# A nanobody against a STAS domain from Hamadaea

A glutamine stands in a loop just past the end of a helix, where a pair of leucines gives way to a polar side chain. It marks the site that a 117-residue nanobody approaches on a STAS domain-containing protein from Hamadaea. Every structure and binding effect described here is a computed prediction, and none has been measured.

Target sequence, possibly a single domain of the protein: MTPSDFEAWSVAGPDGEVTVFLRGELDLSAGGRARQALLGAITRGGGHLIVDVSNLAFIDATGVRDLMTAQLAAEAAGQPMRVIGAQGIVATVLRLLQFVDDADASSVPPQPPARRRGSS

Starting nanobody: EVQLVESGGGLVQPGGSLRLSCVGSGRTFEGYTMGWYRQAPGQEPEFLARIMGFGMTKYADSVKGRFTISRDLAKSTVYLQMDYLKPEDTAVYYCNAVDIDTLRQAWGQGTQVTVSS

Modelled complex:
Amino acid sequence: MTPSDFEAWSVAGPDGEVTVFLRGELDLSAGGRARQALLGAITRGGGHLIVDVSNLAFIDATGVRDLMTAQLAAEAAGQPMRVIGAQGIVATVLRLLQFVDDADASSVPPQPPARRRGSS
Amino acid sequence: EVQLVESGGGLVQPGGSLRLSCVGSGRTFEGYTMGWYRQAPGQEPEFLARIMGFGMTKYADSVKGRFTISRDLAKSTVYLQMDYLKPEDTAVYYCNAVDIDTLRQAWGQGTQVTVSS
Repeated sequence: MTPSDFEAWSVAGPDGEVTVFLRGELDLSAGGRARQALLGAITRGGGHLIVDVSNLAFIDATGVRDLMTAQLAAEAAGQPMRVIGAQGIVATVLRLLQFVDDADASSVPPQPPARRRGSS
Repeated sequence: EVQLVESGGGLVQPGGSLRLSCVGSGRTFEGYTMGWYRQAPGQEPEFLARIMGFGMTKYADSVKGRFTISRDLAKSTVYLQMDYLKPEDTAVYYCNAVDIDTLRQAWGQGTQVTVSS
């Protein structure tokens, strides 16, 4: 059947807020649909941009670049962008690159290597 | 893999400033995002700042407005300018590099910053 069931859609909220929902696997097979949805939401709103990834099962470097492109566009438009709902491997990747804030992530923060424990 | 060495830590009075440096060896920083974390005794590591490949920066709310990340690609160096330092800024500060294509990390050894009167 289809190689990917990736979907992206948006819902307008109060005060110019827009939430973009991403579902499935965000990689090359998404065909730019995440980027298009995110950039479209930026030009609509003028308020906060929320990116809900709670139904995103996977993200790779291509998907990371889509989010980076959206972050740059949102900053240029003066619109705060937040990513929420990350789980599993998606949370690990997004926390690594500071796309998820505070307690929004369900992963452990990145850890520096142990400084002295190898000698015992 | 890139190797990172931090410097510039030390003892400073509250309200003072320090600039940390992190020098990379090997490849240039063009393919990496660079960041700073800190870890206080008995606490989990805390993200402070990151500078992305196109120069876009991100800051933790706790340091926004006081800390500034910057880089010099020609010198393979990233900086953390820390102003208006407080005792709660006391920690070991770590430089971090993430390869965008592989998502692998490299860490420096850490440099101690102590803010005390």

Residues are numbered sequentially along each chain, with no antibody numbering scheme. The glutamine is the target's Q98, and the leucines are L96 and L97. Beside them lies a helical face running from the target's A61 to E75. The nanobody's CDR2 covers the E75 end, CDR3 covers the A61 end, and the framework meets Q98 and the tail around P110. Each candidate carries mutations in the binder and is compared with the incumbent, the best design so far.

## The surroundings of the target's Q98

Applied to the starting design, R50->W in CDR2 and Q105->F in CDR3 are predicted to disfavor binding. The binder's R50 hydrogen-bonds to the target's Q98 and rests against L97, while its Q105 touches the target's L96. The candidate has no reliable pose. Bulky rings may fit poorly where flexible polar chains lay, but neither mutation can be singled out.

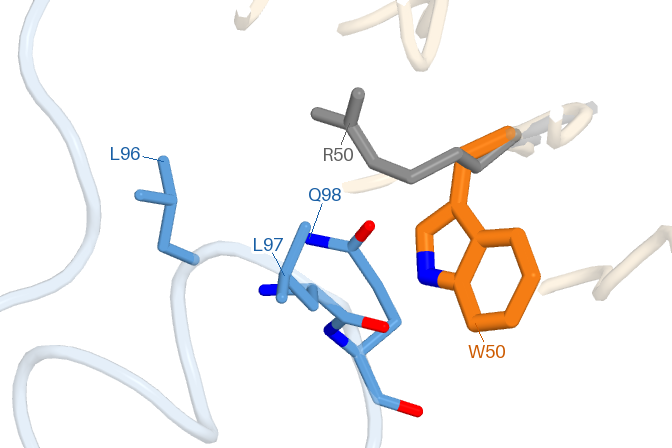
R50->W overlaid on the earlier pose near L96, L97 and Q98, with the old side chain gray, the new one orange and target residues blue. Throughout, dashed lines are the polar contacts of just the one model drawn; the text goes by what most predictions agree on, which may be fewer bonds.

With M56->S and K58->Y included in CDR2, the binder is expected to underperform the incumbent by a wide margin. Its methionine spans the target's Q71, L72 and E75, and its lysine lies along Q98. No dependable complex emerges. Serine is probably too short to cover that patch, and tyrosine lacks the lysine's charge and flexibility.

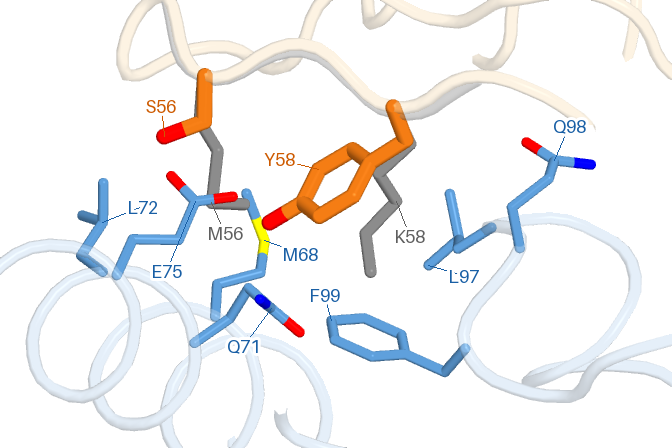
M56->S and K58->Y overlaid on the earlier pose near the target's Q71, L72, E75 and Q98.

For K58->A with I100->T in CDR3, the computed verdict is strongly destabilizing for binding. Alanine gives up the reach to the target's Q98, and threonine puts a hydroxyl where isoleucine meets the target's R65 and M68. The pose is uncertain, so the loss of nonpolar surface at either position is only a possible cause.

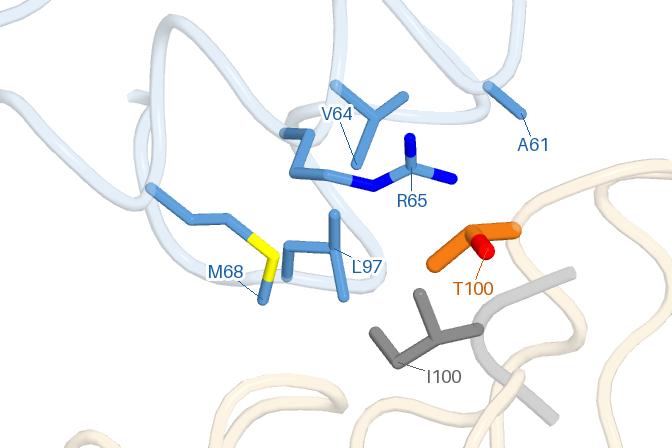
I100->T beside the target's V64, R65, M68 and L97.

## Along the helical face

Applied to the incumbent, F54->N in CDR2 and L103->F in CDR3 favor binding in the prediction. The old phenylalanine at 54 touches only the target's L72. Asparagine keeps that contact, adds M68, and hydrogen-bonds to Q71 and the M68 backbone. At 103, the ring extends leucine's contact with the target's V93 to D60 and V64.

Elsewhere, the binder's T33 meets the target's L97, and its R50 trades a hydrogen bond with the Q98 side chain for bonds to the L97 and Q98 backbone. An amide seems to suit the partly polar helix surface, and a ring the broader hydrophobic patch, though their shares cannot be separated. Both mutations are carried forward.

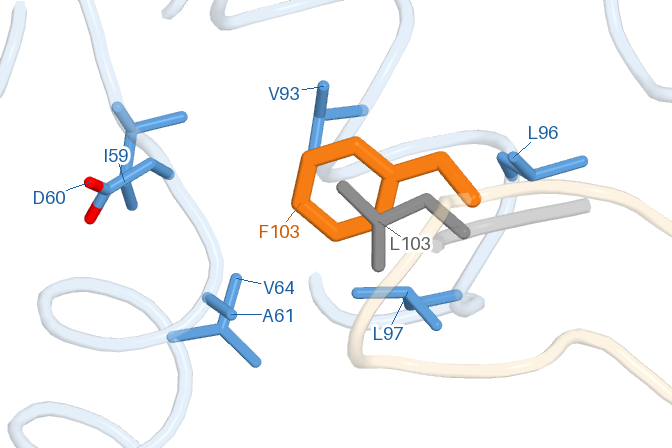
L103->F among the target's D60, V64, V93 and L97.

With M56->L alone, the binder is predicted to outbind the incumbent. Methionine by now touches just the target's Q71 and E75, and leucine reaches L72 as well. The binder's K58 also shifts its hydrogen bond from the side chain of the target's Q98 to its backbone. A branched, less flexible hydrophobe plausibly sits better against the target's leucine, and the mutation stays.

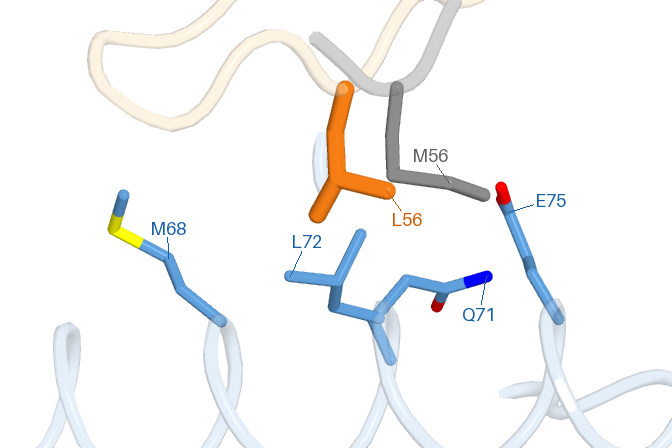
M56->L facing the target's Q71, L72 and E75.

For M52->W and L56->F, both in CDR2, the modelled verdict is neutral. Tryptophan keeps methionine's contacts with the target's M68 and F99, adds Q71 and hydrogen-bonds to the L97 backbone. However, phenylalanine at 56 loses the target's L72, and the binder's R50 loses its bonds to the target backbone. Gains and losses may cancel, and the incumbent stands.

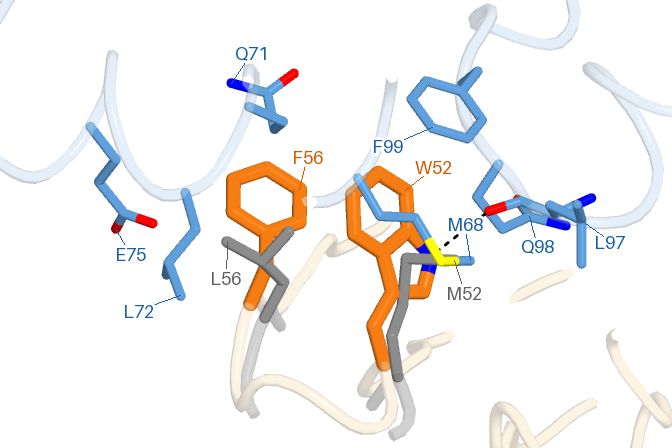
M52->W and L56->F near the target's M68, Q71, L72, L97 and F99.

## CDR3 and the target's R65

Applied together in CDR3, V98->I and I100->Y are computed to disfavor binding. The binder's residue 98 touches the target's L96 and L97 either way. Tyrosine at 100 keeps the target's R65 and M68 and adds L97, but the salt bridge from the binder's D101 to R65 disappears. The extra bulk may disturb that ion pair.

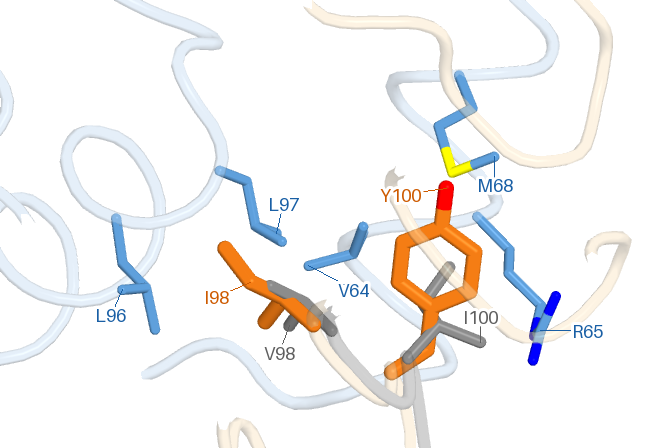
V98->I and I100->Y near the target's R65, M68, L96 and L97.

Carrying D101->Y and F103->I, the binder is expected to underperform the incumbent. Tyrosine touches the target's A61 and hydrogen-bonds to R65, but cannot pair with its charge as aspartate does. Isoleucine keeps the target's V93 while losing D60 and V64. Either loss could account for the decline.

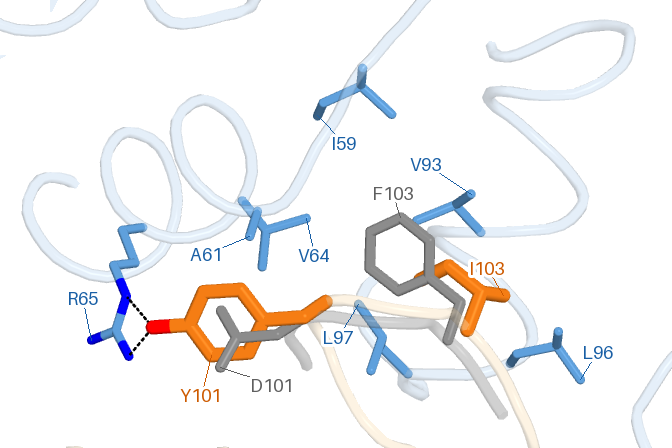
D101->Y and F103->I near the target's A61, V64, R65 and V93.

For L56->D with D101->Y, the predicted verdict is severely destabilizing, and no convincing pose is found. The tyrosine again removes the charge partner of the target's R65. Aspartate at 56 replaces a hydrophobic contact with the target's L72 and brings a negative charge near E75, a likely additional penalty.

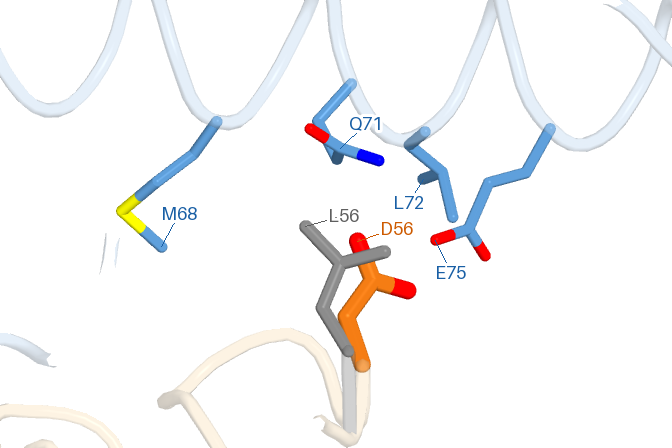
L56->D overlaid on the earlier pose beside the target's Q71, L72 and E75.

## Between the target's M68 and F99

Applied to the incumbent, G31->N in CDR1 and M52->Y are predicted to favor binding. Residue 31 has no persistent target contact before or after. Tyrosine at 52 retains the target's M68 and F99, adds L97 and hydrogen-bonds to the L97 backbone. The binder's R50 returns from the target backbone to the Q98 side chain, and its K58 gains a bond to the target's Q71 while losing one to the V100 backbone.

A ring tipped with a hydroxyl suits a hydrophobic surface edged by accessible backbone. The contacts therefore point to the tyrosine, although no candidate isolates it. Both mutations are carried forward.

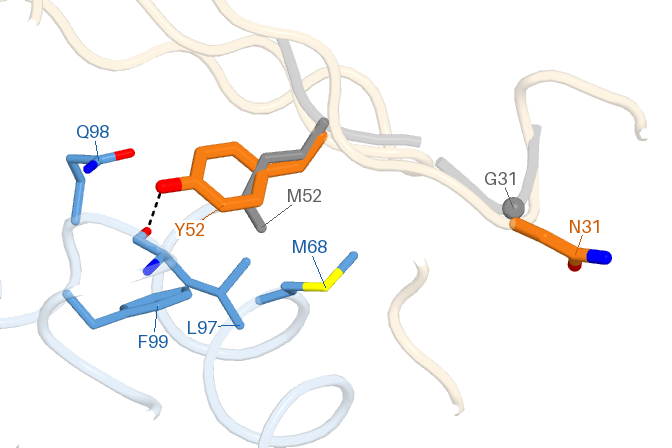
G31->N and M52->Y, with the target's M68, L97, Q98 and F99.

## The CDR3 tip and the CDR2 flank

With I100->P and D101->G included, the binder is modelled to fall far behind the incumbent and has no settled pose. Its I100 now nestles among the target's A61, V64, R65 and L97, next to the salt bridge from its D101. The mutations remove both side chains, and proline followed by glycine may also reshape the loop.

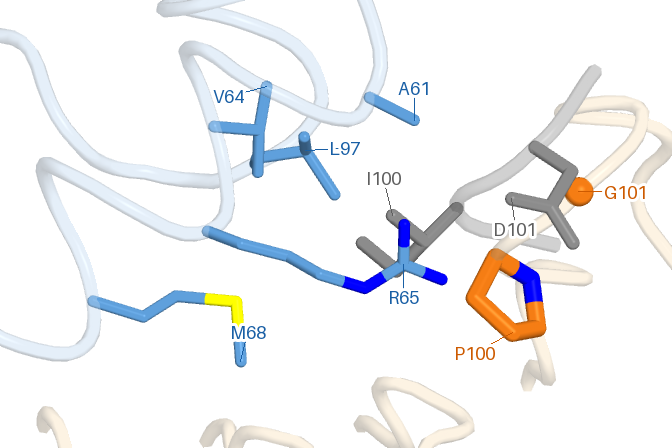
I100->P and D101->G overlaid on the earlier pose near the target's A61, V64, R65 and L97.

For R50->D with L56->S, the computed verdict is heavily destabilizing. Aspartate is much shorter than the arginine that bonds to the target's Q98, and opposite in charge. Serine offers little of leucine's surface to the target's Q71 and L72. Both explanations are inferences, since the candidate cannot be placed reliably.

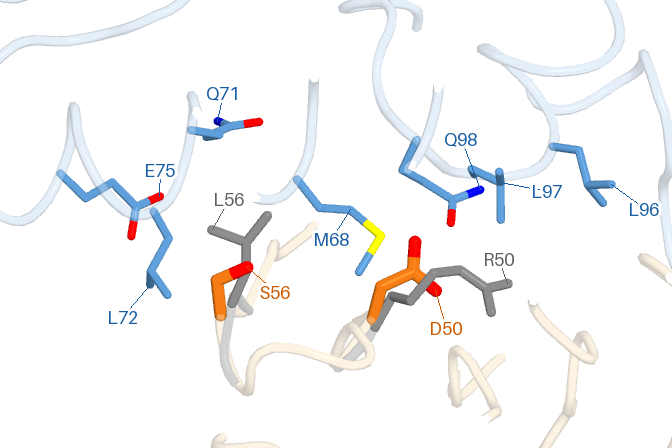
R50->D and L56->S overlaid on the earlier pose near the target's Q71, L72 and Q98.

Applied alone, D101->E is predicted to be binding-neutral. Glutamate preserves the salt bridge to the target's R65. The binder's I100 slips away from the target's V64 and L97, while the framework picks up contacts with the target's R115. The charge appears to matter more than the chain length, and the incumbent keeps its aspartate.

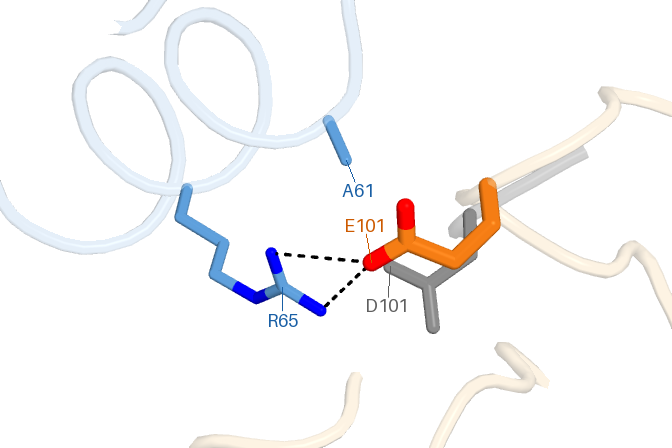
D101->E beside the target's A61 and R65.

With I100->R as its only mutation, the binder is expected to trail the incumbent badly. No trustworthy pose remains. Arginine would put a long, positive side chain into isoleucine's largely hydrophobic niche, right beside the target's R65, so poor fit and repulsion are both plausible.

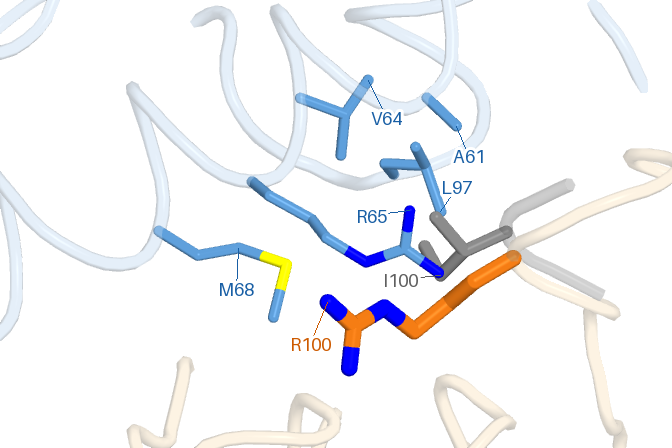
I100->R overlaid on the earlier pose among the target's A61, V64, R65 and L97.

For D99->N in CDR3, the predicted verdict is neutral. Neither side chain holds a lasting contact with the target, so this charge seems dispensable. The mutation is not adopted.

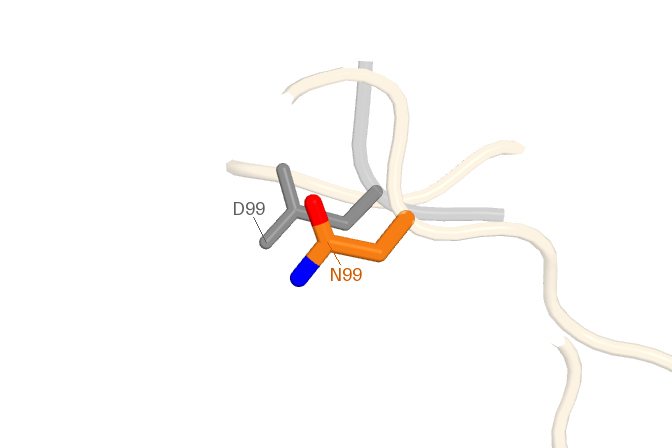
D99->N, with no target residue close enough to be drawn.

Applied together, R50->K and L56->F strongly disfavor binding in the model. Lysine touches the target's L97 and Q98 but lacks arginine's hydrogen bond to Q98. Phenylalanine keeps the target's Q71 and L72 and adds E75. Meanwhile the binder's Y52 loses contact with the target's L97, and its K58 loses Q71 and F99.

L56->F also appears in an earlier neutral pair, which casts suspicion on the lysine without proving the case. Positive charge alone may not replace arginine's broad hydrogen-bonding group.

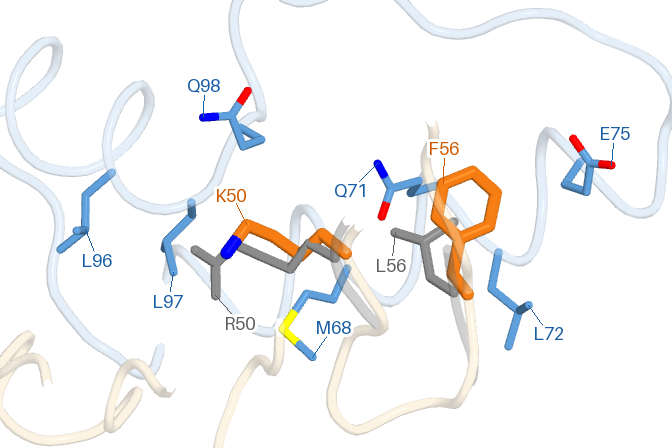
R50->K and L56->F near the target's Q71, L72, L97 and Q98.

## The patch around the target's V64 and V93

With I100->V and F103->Y included, the binder is predicted to underperform the incumbent greatly, and its pose is unresolved. Valine shortens the side chain that meets the target's A61 and V64. Tyrosine adds a hydroxyl to a ring lying against the target's D60, V64, V93 and L97. Both changes are conservative, which suggests that at least one position has little tolerance.

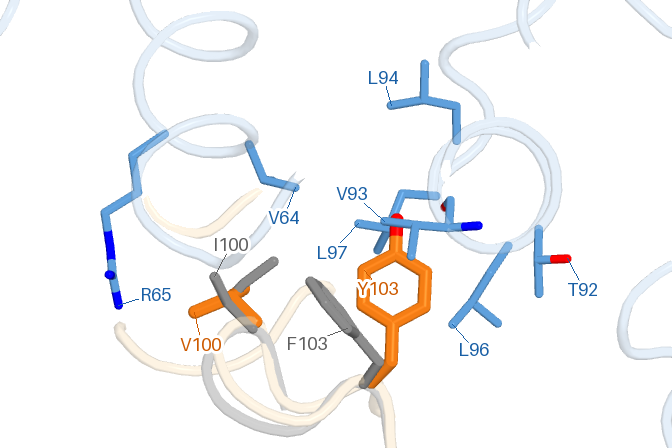
I100->V and F103->Y overlaid on the earlier pose near the target's V64, V93 and L97.

For D101->W alone, the computed verdict is sharply destabilizing, with no credible pose. A large neutral ring replaces the partner of the target's R65. The contrast with glutamate supports a need for negative charge, although bulk may contribute too.

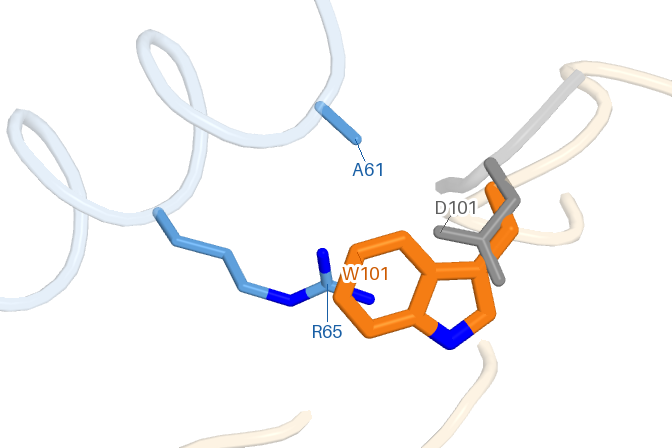
D101->W overlaid on the earlier pose beside the target's A61 and R65.

Applied to the incumbent, G53->I in CDR2 and F103->I are predicted to disfavor binding greatly. The glycine only grazes the target's M68, and a branched side chain there might crowd the helix or strain the loop. Isoleucine at 103 probably covers less of the target's V64 and V93 patch than the ring does. Without a firm pose, the blame cannot be divided.

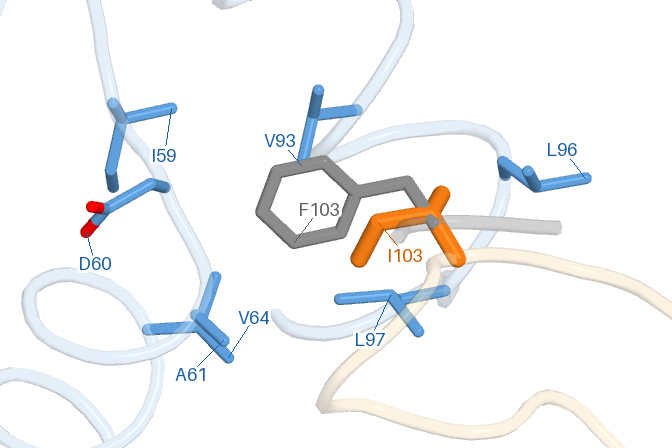
F103->I among the target's D60, V64, V93 and L97.

## What the target wants

The best design carries G31->N, M52->Y, F54->N, M56->L and L103->F. It is predicted to bind far better than the starting nanobody, and its interface is modelled with confidence.

Final nanobody: EVQLVESGGGLVQPGGSLRLSCVGSGRTFENYTMGWYRQAPGQEPEFLARIYGNGLTKYADSVKGRFTISRDLAKSTVYLQMDYLKPEDTAVYYCNAVDIDTFRQAWGQGTQVTVSS

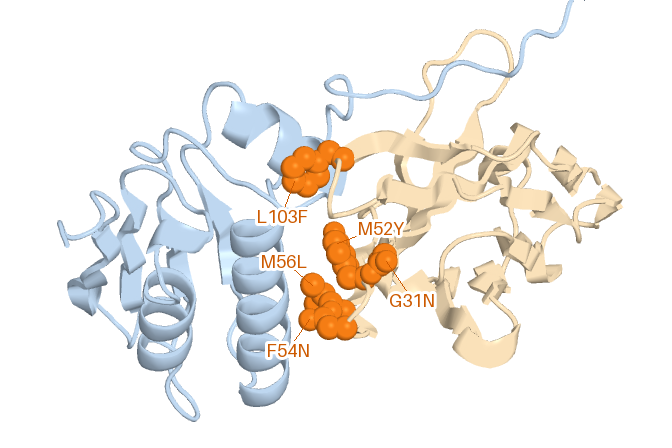
The final complex, with the target pale blue, the binder pale orange and the side chains that differ from the start as orange spheres.

In CDR2, the predictions favor arginine at 50 and lysine at 58 around the target's Q98, and tyrosine at 52 to cover M68 and F99 while bonding to the L97 backbone. They also favor a small amide at 54 by the target's M68 backbone, and leucine at 56 against L72. In CDR3, they favor isoleucine at 100 and phenylalanine at 103 on the target's V64 and L97, with an acid of either length at 101 facing R65. The binder's Y37 and F47 at the target's Q98, and its W107 at P110, supply framework contacts that remain untested.

The same predictions argue against a positive charge at 100 and a large neutral ring at 101. On the weaker evidence of paired mutations, they also discourage short polar residues at 56, smaller side chains at 100 or 103, and replacing R50, G53 or K58. Throughout, the models favor hydrophobes fitted closely to the target's helices, bordered by polar groups that reach its R65, Q71 and Q98.